The target was a bacterial YCII-related domain-containing protein.

Target sequence: MQFIVTGYDGTDDKALDRRMAARQAHLAMAKEMHESGHWLYAAAILDQGGKMTGSMIVCEFESRQALDKEWLDKEPYVLGKVWEKIEITGAKVAPFWDK

Starting nanobody, numbered sequentially along the chain: QLQLVETGGGLVKPGGSLRLSCVVSGFTINDYVMAWVRQAPGKELEWVSSILSKYGAAYYEDSVKGRFTISTDNAKNTLYLQMSSLKPEDTAVYYCARFSFKGRGYDYWGQGTQVTVSS

This is the structural model for those sequences.
């Protein structure tokens, strides 16, 4: 099953500091998720000035329950309160792109 | 069978120190976010500290920063909270817990250990 997960950072003055503090752990986990085939695409969301304000991940897991257990239970940006809001939407990647 | 068992609580004077332990069986703590959560008399549960030891990340509630240290011994599958410079406001039952995104916080809890800071 495929999903689009969008994490939105907080809008307070310390939001970027929280992201930077958790970023090393997040990228280490992201590398594992990429290598295992769970994360198909990932990007930081930028504002007009190029500041990171969120994340977008296109992912694949056996179920929504597996997504929670295998990723979001261990996500440094959840633990470090980087993402203030998380949206999870069912997805289907175009057939000529990656699947 | 999944089990979390806290020990190390007790009575201590202000300024004193305690080390809490949580021995875990049924899962590998290195693979999960582990936390200490406390409940003072008549108050709601309060997050104290969390650790994701696999990636070397630890986080603290502002009022305990610099006084408390969360750590793990993965060989013993044990979570620790080293508490120093204890204050009467730290009096609570301290729980070891496993973070779960689906559970809106924590899906498994220990029975708790009492910490009392009093003159």
């Amino acid at each position: 099953m495929q999903f689009i997960v969008t994490g939105y950072d907080g809008t307070d003055d310390k939001a970027l500091d929280r992201r930077m503090a958790a970023r090393q752990a997040h990228l280490a986990m992201a590398k594992e998720m990429h290598e295992s085939g769970h994360w198909l695409y990932a990007a930081a969301i930028l504002d007009q000035g190029g500041k990171m304000t969120g994340s977008m991940i296109v992912c694949e897991f056996e179920s929504r329950q597996a997504l929670d257990k295998e990723w979001l239970d261990k996500e440094p940006y959840v633990l470090g309160k980087v993402w203030e809001k998380i949206e999870i939407t069912g997805a289907k990647v175009a057939p000529f792109w990656d699947k | 069978q999944l089990q979390l068992v806290e020990t190390g609580g007790g009575l201590v004077k202000p300024g004193g120190s305690l080390r809490l332990s949580c021995v875990v069986s049924g899962f590998t703590i290195n693979d999960y976010v582990m936390a200490w959560v406390r409940q003072a008399p008549g108050k709601e549960l309060e997050w104290v500290s969390s650790i994701l030891s696999k990636y070397g990340a630890a986080y603290y509630e502002d009022s305990v920063k610099g006084r408390f240290t969360i750590s793990t011994d993965n060989a013993k599958n044990t979570l620790y909270l080293q508490m120093s410079s204890l204050k009467p406001e730290d009096t609570a039952v301290y729980y070891c817990a496993r973070f779960s995104f689906k559970g809106r916080g924590y899906d498994y809890w220990g029975q708790g250990t009492q910490v009392t800071v009093s003159s």

All structures and binding outcomes here were computed, with no affinity measurements behind them.

The first step combined p.Ser50Val and p.Lys54Ala in the binder's CDR2, and predicted binding was reduced. Ser50 had rested against target Leu79, while Lys54 had formed a salt bridge with target Glu32. The variant could not be placed reliably. Alanine cannot pair with a carboxylate, which offered one explanation, but either replacement could have contributed. The starting design remained the parent, the best so far and the basis for the next step.

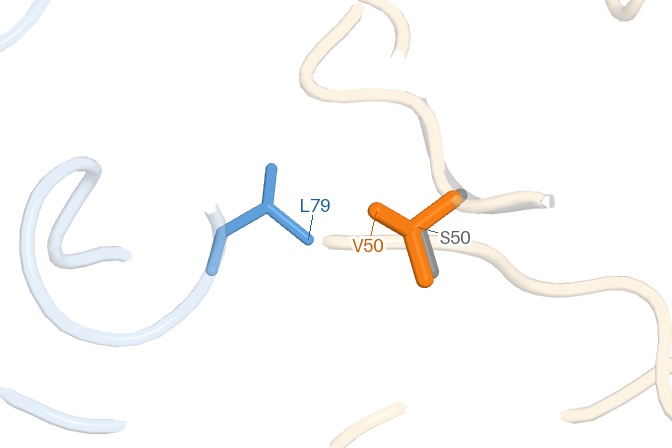
Close-up of p.Ser50Val near target Leu79, overlaid on the parent's pose, with the old side chain gray, the new one orange and the target blue. In every panel, a dashed line is a polar contact in that particular model; only those that persist from model to model count as bonds in the text.

With p.Phe99Asn and p.Phe101His in CDR3, the modelled interaction got weaker. Phe99 had lain against target Asp73 and Val78; Phe101 had met target Leu72 and Ile86 and made a backbone hydrogen bond to Asp73. No dependable pose emerged, but smaller, polar side chains probably suited this largely hydrophobic patch less well. The pair was dropped.

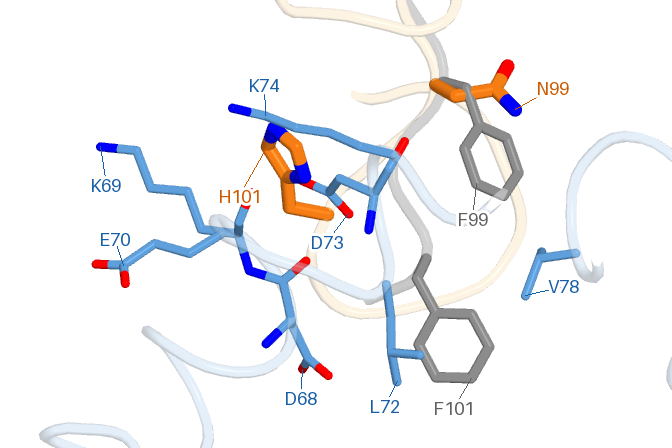
The replacements p.Phe99Asn and p.Phe101His, overlaid on the parent's pose near target Leu72, Asp73 and Val78.

Pairing p.Asp31Asn in CDR1 with p.Ser100Gly in CDR3 reduced predicted binding, so the parent stayed. Asp31 had made a backbone hydrogen bond to target Lys74, and Ser100 had only grazed target Asp73. The new binding geometry was uncertain. Losing a negative charge near lysine or loosening the loop with glycine might have been responsible.

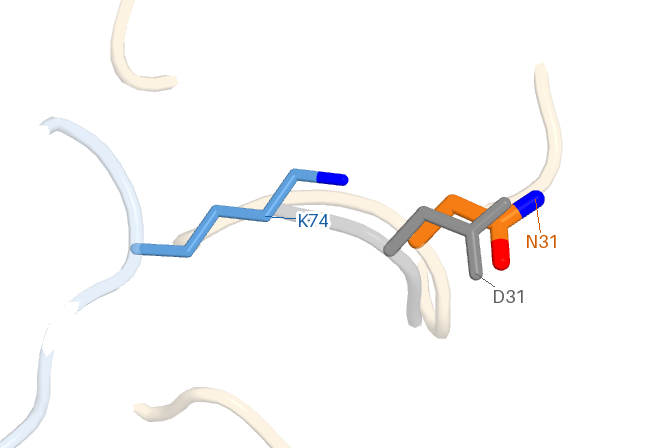
The site of p.Asp31Asn beside target Lys74.

Next came p.Ile29Val in CDR1, which improved predicted binding and gave a new parent. Neither isoleucine nor the shorter valine touched the target consistently. Elsewhere, binder Leu52 gained contact with target Lys74, while binder Asp31 lost its backbone hydrogen bond to that residue. These shifts suggested an indirect effect on how the loops sat.

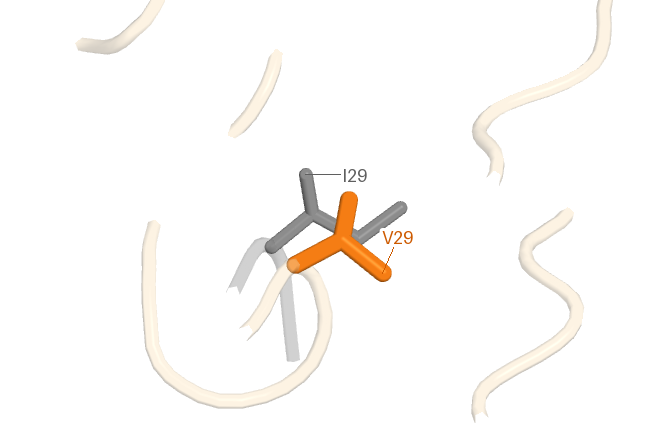
The replacement p.Ile29Val, with no target residue close enough to draw.

The modelled interaction got stronger with p.Gly103Ala in CDR3, and the replacement was kept. Position 103 had no lasting target contact before or after, so the contacts did not explain the gain. Alanine restricts the backbone more than glycine and may have steadied the loop.

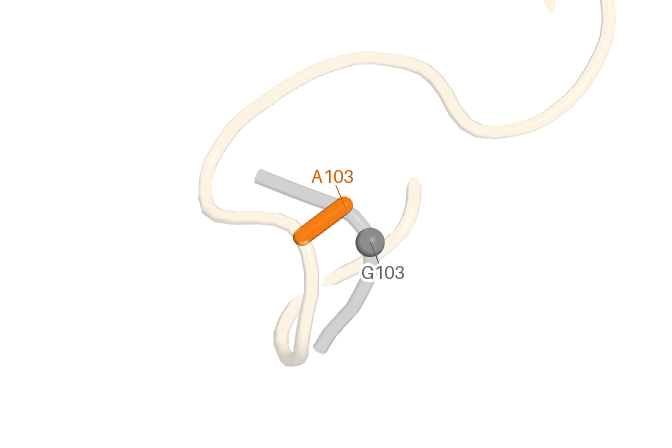
The replacement p.Gly103Ala, with no target residue in drawing range.

After p.Tyr55Leu in CDR2, predicted binding was greatly reduced. Tyr55 had covered Ala25, Ala28, Met29 and Glu32 on a target helix and hydrogen-bonded to Glu32. Leucine is hydrophobic but has neither the broad ring nor the hydroxyl, so it probably could not serve both roles. The variant had no trustworthy pose and was set aside.

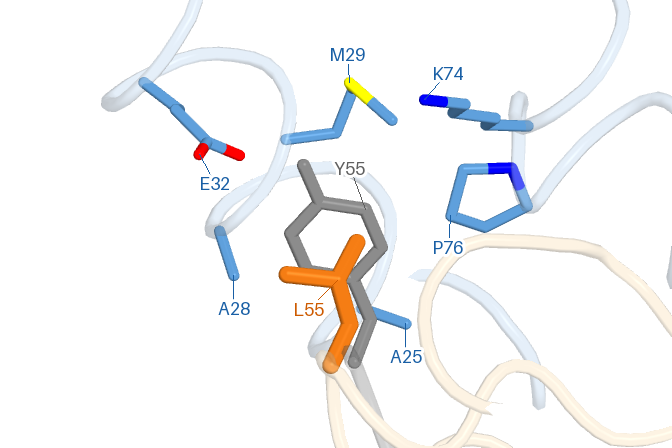
The site of p.Tyr55Leu among target Ala25, Ala28, Met29 and Glu32.

The CDR2 replacement p.Ser50Phe made the modelled interaction much weaker and was discarded. In the parent, Ser50 had just brushed target Leu79. A ring might seem a good partner for leucine, but the variant could not be positioned with confidence. Most likely there was too little room for so large a side chain.

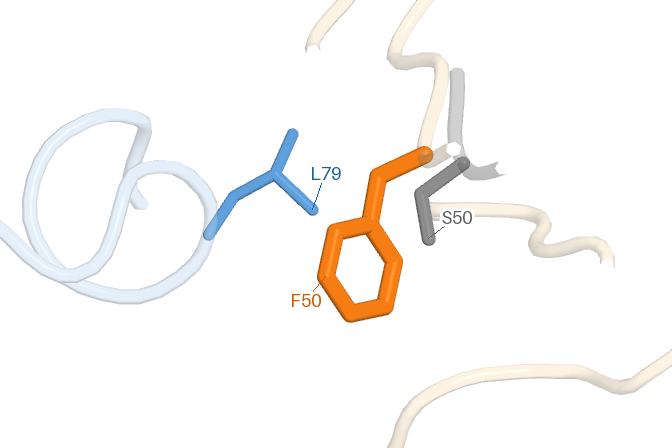
The site of p.Ser50Phe next to target Leu79.

Predicted binding improved when p.Val33Ala in CDR1 accompanied p.Ser53Ala in CDR2. Ala33 touched target Leu79 as valine had, and position 53 still made no regular contact. Meanwhile, binder Ser50 settled against Leu79, and binder Tyr59 gained a hydrogen bond to the backbone of target Pro76. The surfaces may have fitted more closely, though neither replacement could be credited alone. Both were carried forward.

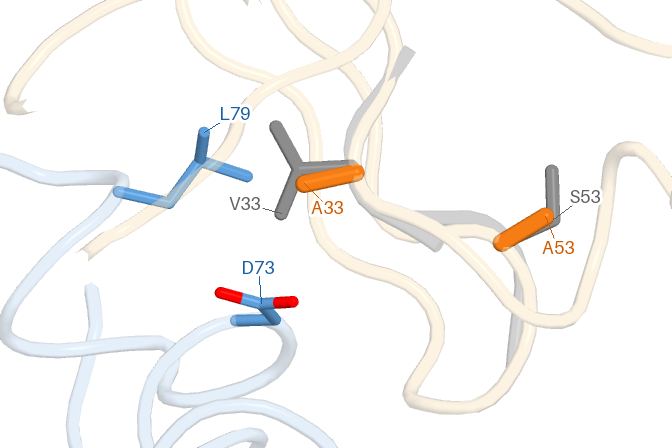
The replacements p.Val33Ala and p.Ser53Ala with target Asp73 and Leu79.

A step combining p.Tyr32His and p.Ala33Val in CDR1 left predicted binding essentially unchanged. His32 lightly touched target Lys74, whereas tyrosine had lacked a steady partner, and Val33 still met target Leu79. Binder Ser50 lost its packing against Leu79, and binder Tyr59 its hydrogen bond to target Pro76. Those contacts may have mattered little, or histidine may have compensated. The parent kept Tyr32 and Ala33.

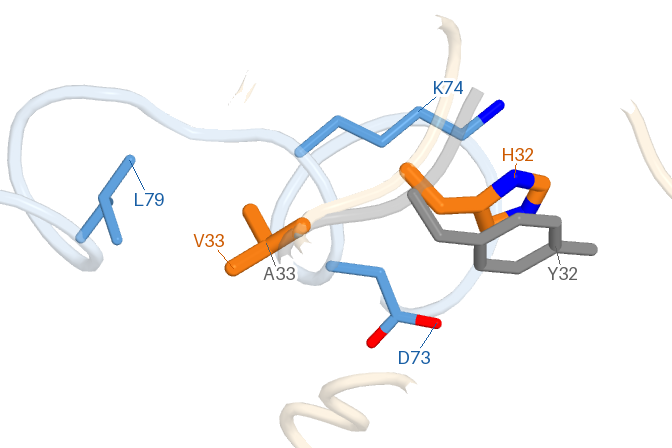
The replacements p.Tyr32His and p.Ala33Val with target Asp73, Lys74 and Leu79.

Together, p.Tyr59Phe in CDR2 and p.Phe101Tyr in CDR3 strengthened the modelled interaction, and both entered the parent. Phe59 exchanged the hydrogen bond to target Pro76 for packing against it, while retaining target Ala22, Leu79 and Gly80. Tyr101 kept target Leu72, Ile86 and the backbone hydrogen bond to Asp73, but lost Val78. A plain ring plausibly suited the nonpolar surroundings of position 59, although the two effects were not separated.

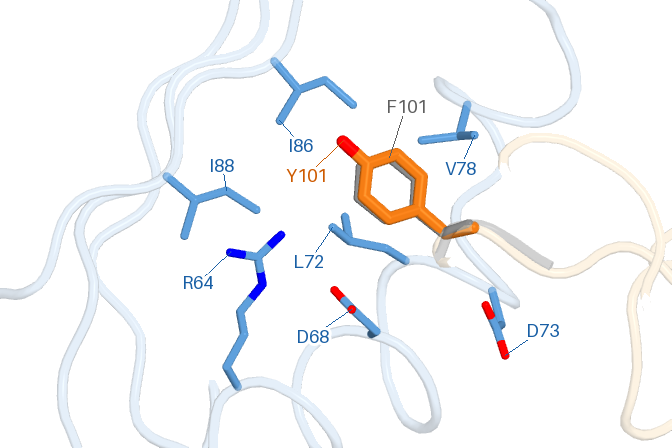
The site of p.Phe101Tyr near target Leu72, Asp73, Val78 and Ile86.

Introducing p.Tyr101Lys in CDR3 sharply reduced predicted binding. Lysine still touched target Leu72 and Ile86 and preserved the backbone hydrogen bond to Asp73, so the contacts alone did not explain the loss. A flexible, charged chain was probably a poor substitute for a ring on this hydrophobic patch, particularly with target Arg64 nearby. Tyr101 stayed.

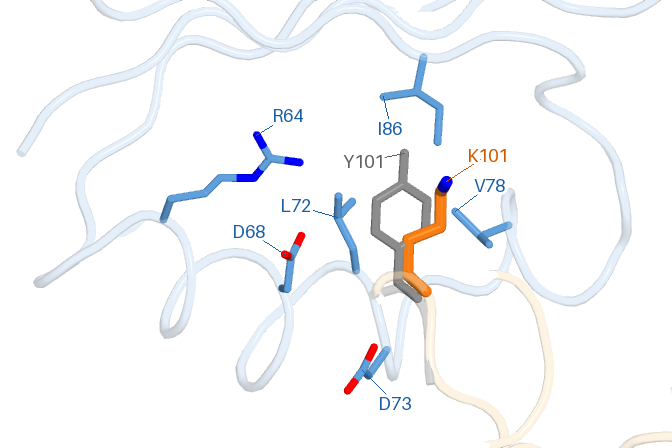
The site of p.Tyr101Lys near target Arg64, Leu72, Asp73 and Ile86.

With p.Phe59Trp in CDR2, the modelled interaction was about as strong as before. Tryptophan retained target Pro76, Leu79 and Gly80 but lost Ala22, and binder Ser50 no longer packed against Leu79. The site seemed to accept a larger ring without benefiting from it, and the parent kept Phe59.

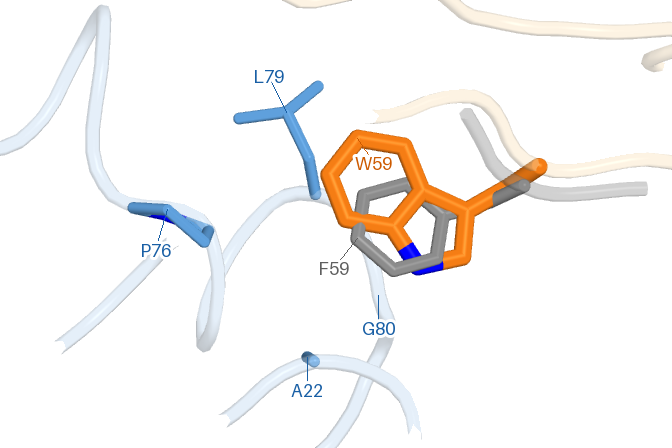
The replacement p.Phe59Trp beside target Ala22, Pro76, Leu79 and Gly80.

The combination of p.Ile51Val in CDR2 and p.Tyr101Leu in CDR3 reduced predicted binding and was not kept. Position 51 skimmed target Leu79 with either side chain. Leu101 held on to target Leu72 and the backbone hydrogen bond to Asp73 but no longer reached Ile86. Leucine's shorter reach was the likelier cause, though Val51 could not be excluded.

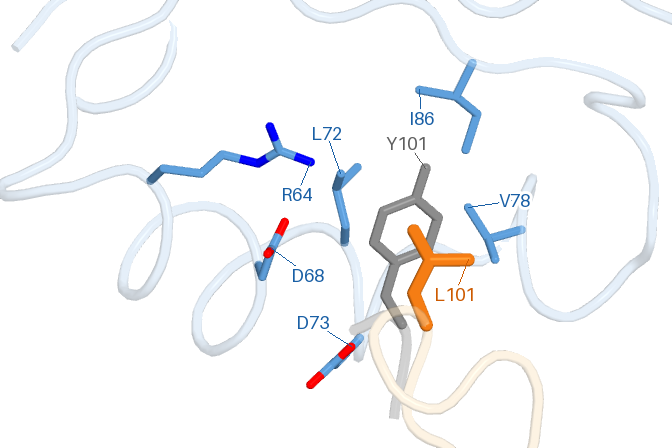
The site of p.Tyr101Leu with target Leu72, Asp73 and Ile86.

Predicted binding was roughly unchanged by p.Ser50Thr and p.Leu52Thr in CDR2. Thr50 met target Leu79 as serine had, while Thr52 kept Leu79 but gave up target Lys74 and Pro76. Binder Asp31 lost its backbone hydrogen bond to Lys74, which was present again in this parent, and binder Lys54 came near that same positively charged residue. Why these changes cost so little was unclear. The parent was retained.

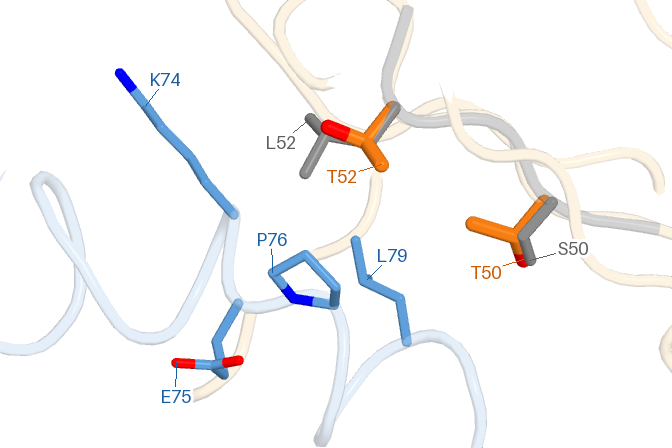
The replacements p.Ser50Thr and p.Leu52Thr near target Lys74, Pro76 and Leu79.

When p.Phe59Tyr in CDR2 was joined by p.Arg104Gly in CDR3, the modelled interaction weakened. Tyr59 hydrogen-bonded to the backbone of target Pro76 and kept Leu79 and Gly80, but lost packing against Ala22 and Pro76. Gly104 removed a positive charge near target Arg64 and made no steady contact. Poorer packing or a more flexible loop may have outweighed any relief from repulsion. Neither replacement was adopted.

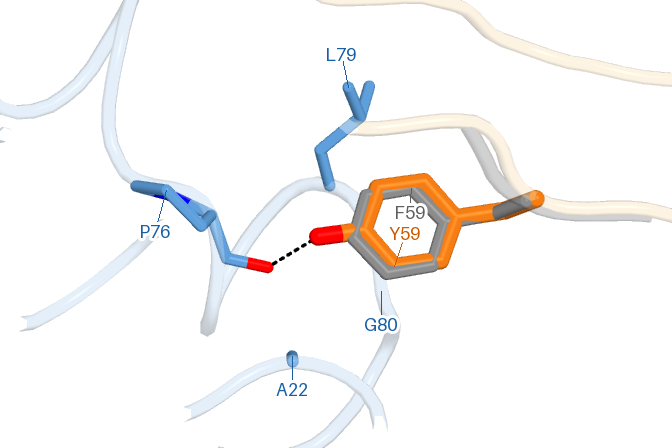
The site of p.Phe59Tyr with target Ala22, Pro76, Leu79 and Gly80.

Combining p.Ala33Leu in CDR1 with p.Phe59Tyr in CDR2 greatly reduced predicted binding, and the parent stood. Ala33 and Phe59 had both touched target Leu79, and the variant had no reliable pose. Since Tyr59 had been accommodated in earlier designs, crowding by Leu33 seemed the more probable cause, although it was not tested alone.

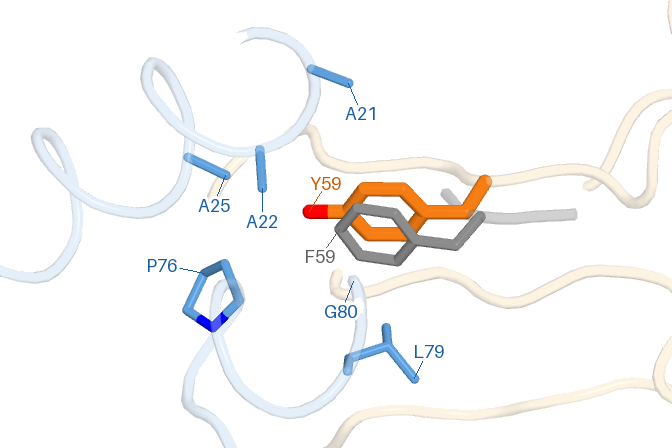
The replacement p.Phe59Tyr among target Ala21, Ala22, Ala25, Pro76, Leu79 and Gly80.

The modelled interaction became far weaker with p.Leu52Asp in CDR2 and p.Phe99Leu in CDR3, and both were dropped. Each position still touched target Leu79, but Asp52 lost target Lys74 and Pro76, and Leu99 lost target Asp73 and Val78. Binder Asp31, Ser50 and Tyr55 also lost their respective contacts with target Lys74, Leu79 and Ala25. A charge against a hydrophobic surface, a missing ring, or both may have unsettled the wider interface.

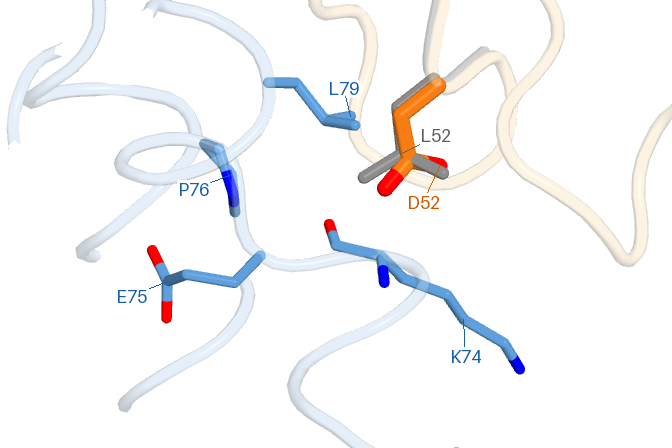
The site of p.Leu52Asp near target Lys74, Glu75, Pro76 and Leu79.

The best design overall carried p.Ile29Val, p.Val33Ala, p.Ser53Ala, p.Tyr59Phe, p.Phe101Tyr and p.Gly103Ala. Its predicted binding was greatly improved over the start, and its interface was modelled with confidence.

Final sequence: QLQLVETGGGLVKPGGSLRLSCVVSGFTVNDYAMAWVRQAPGKELEWVSSILAKYGAAFYEDSVKGRFTISTDNAKNTLYLQMSSLKPEDTAVYYCARFSYKARGYDYWGQGTQVTVSS

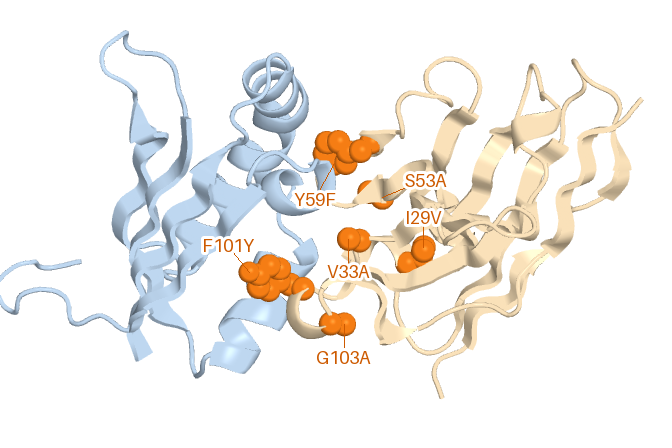
The whole final complex, with the target pale blue, the binder pale orange and side chains that differ from the start as orange spheres.

The predictions favored a binder that surrounded target Leu79 with small side chains at positions 33 and 50 and larger hydrophobic ones at 52, 59 and 99, although threonine was tolerated at 50 and 52 together. Phenylalanine suited 59 and 99, with tryptophan about equal at 59. Position 101 did best with tyrosine or phenylalanine spanning target Leu72 and Ile86. Tyr55 supplied both a ring for the target helix and a hydrogen bond to its Glu32, which also paired with binder Lys54. Away from direct contact, the models preferred Val29 and Ala103.

The predictions argued against bulk at binder position 50 and probably 33, leucine at 55 and lysine at 101. Paired replacements also cautioned, less directly, against aspartate at 52 and against giving up the large hydrophobic rings at 99 and 101.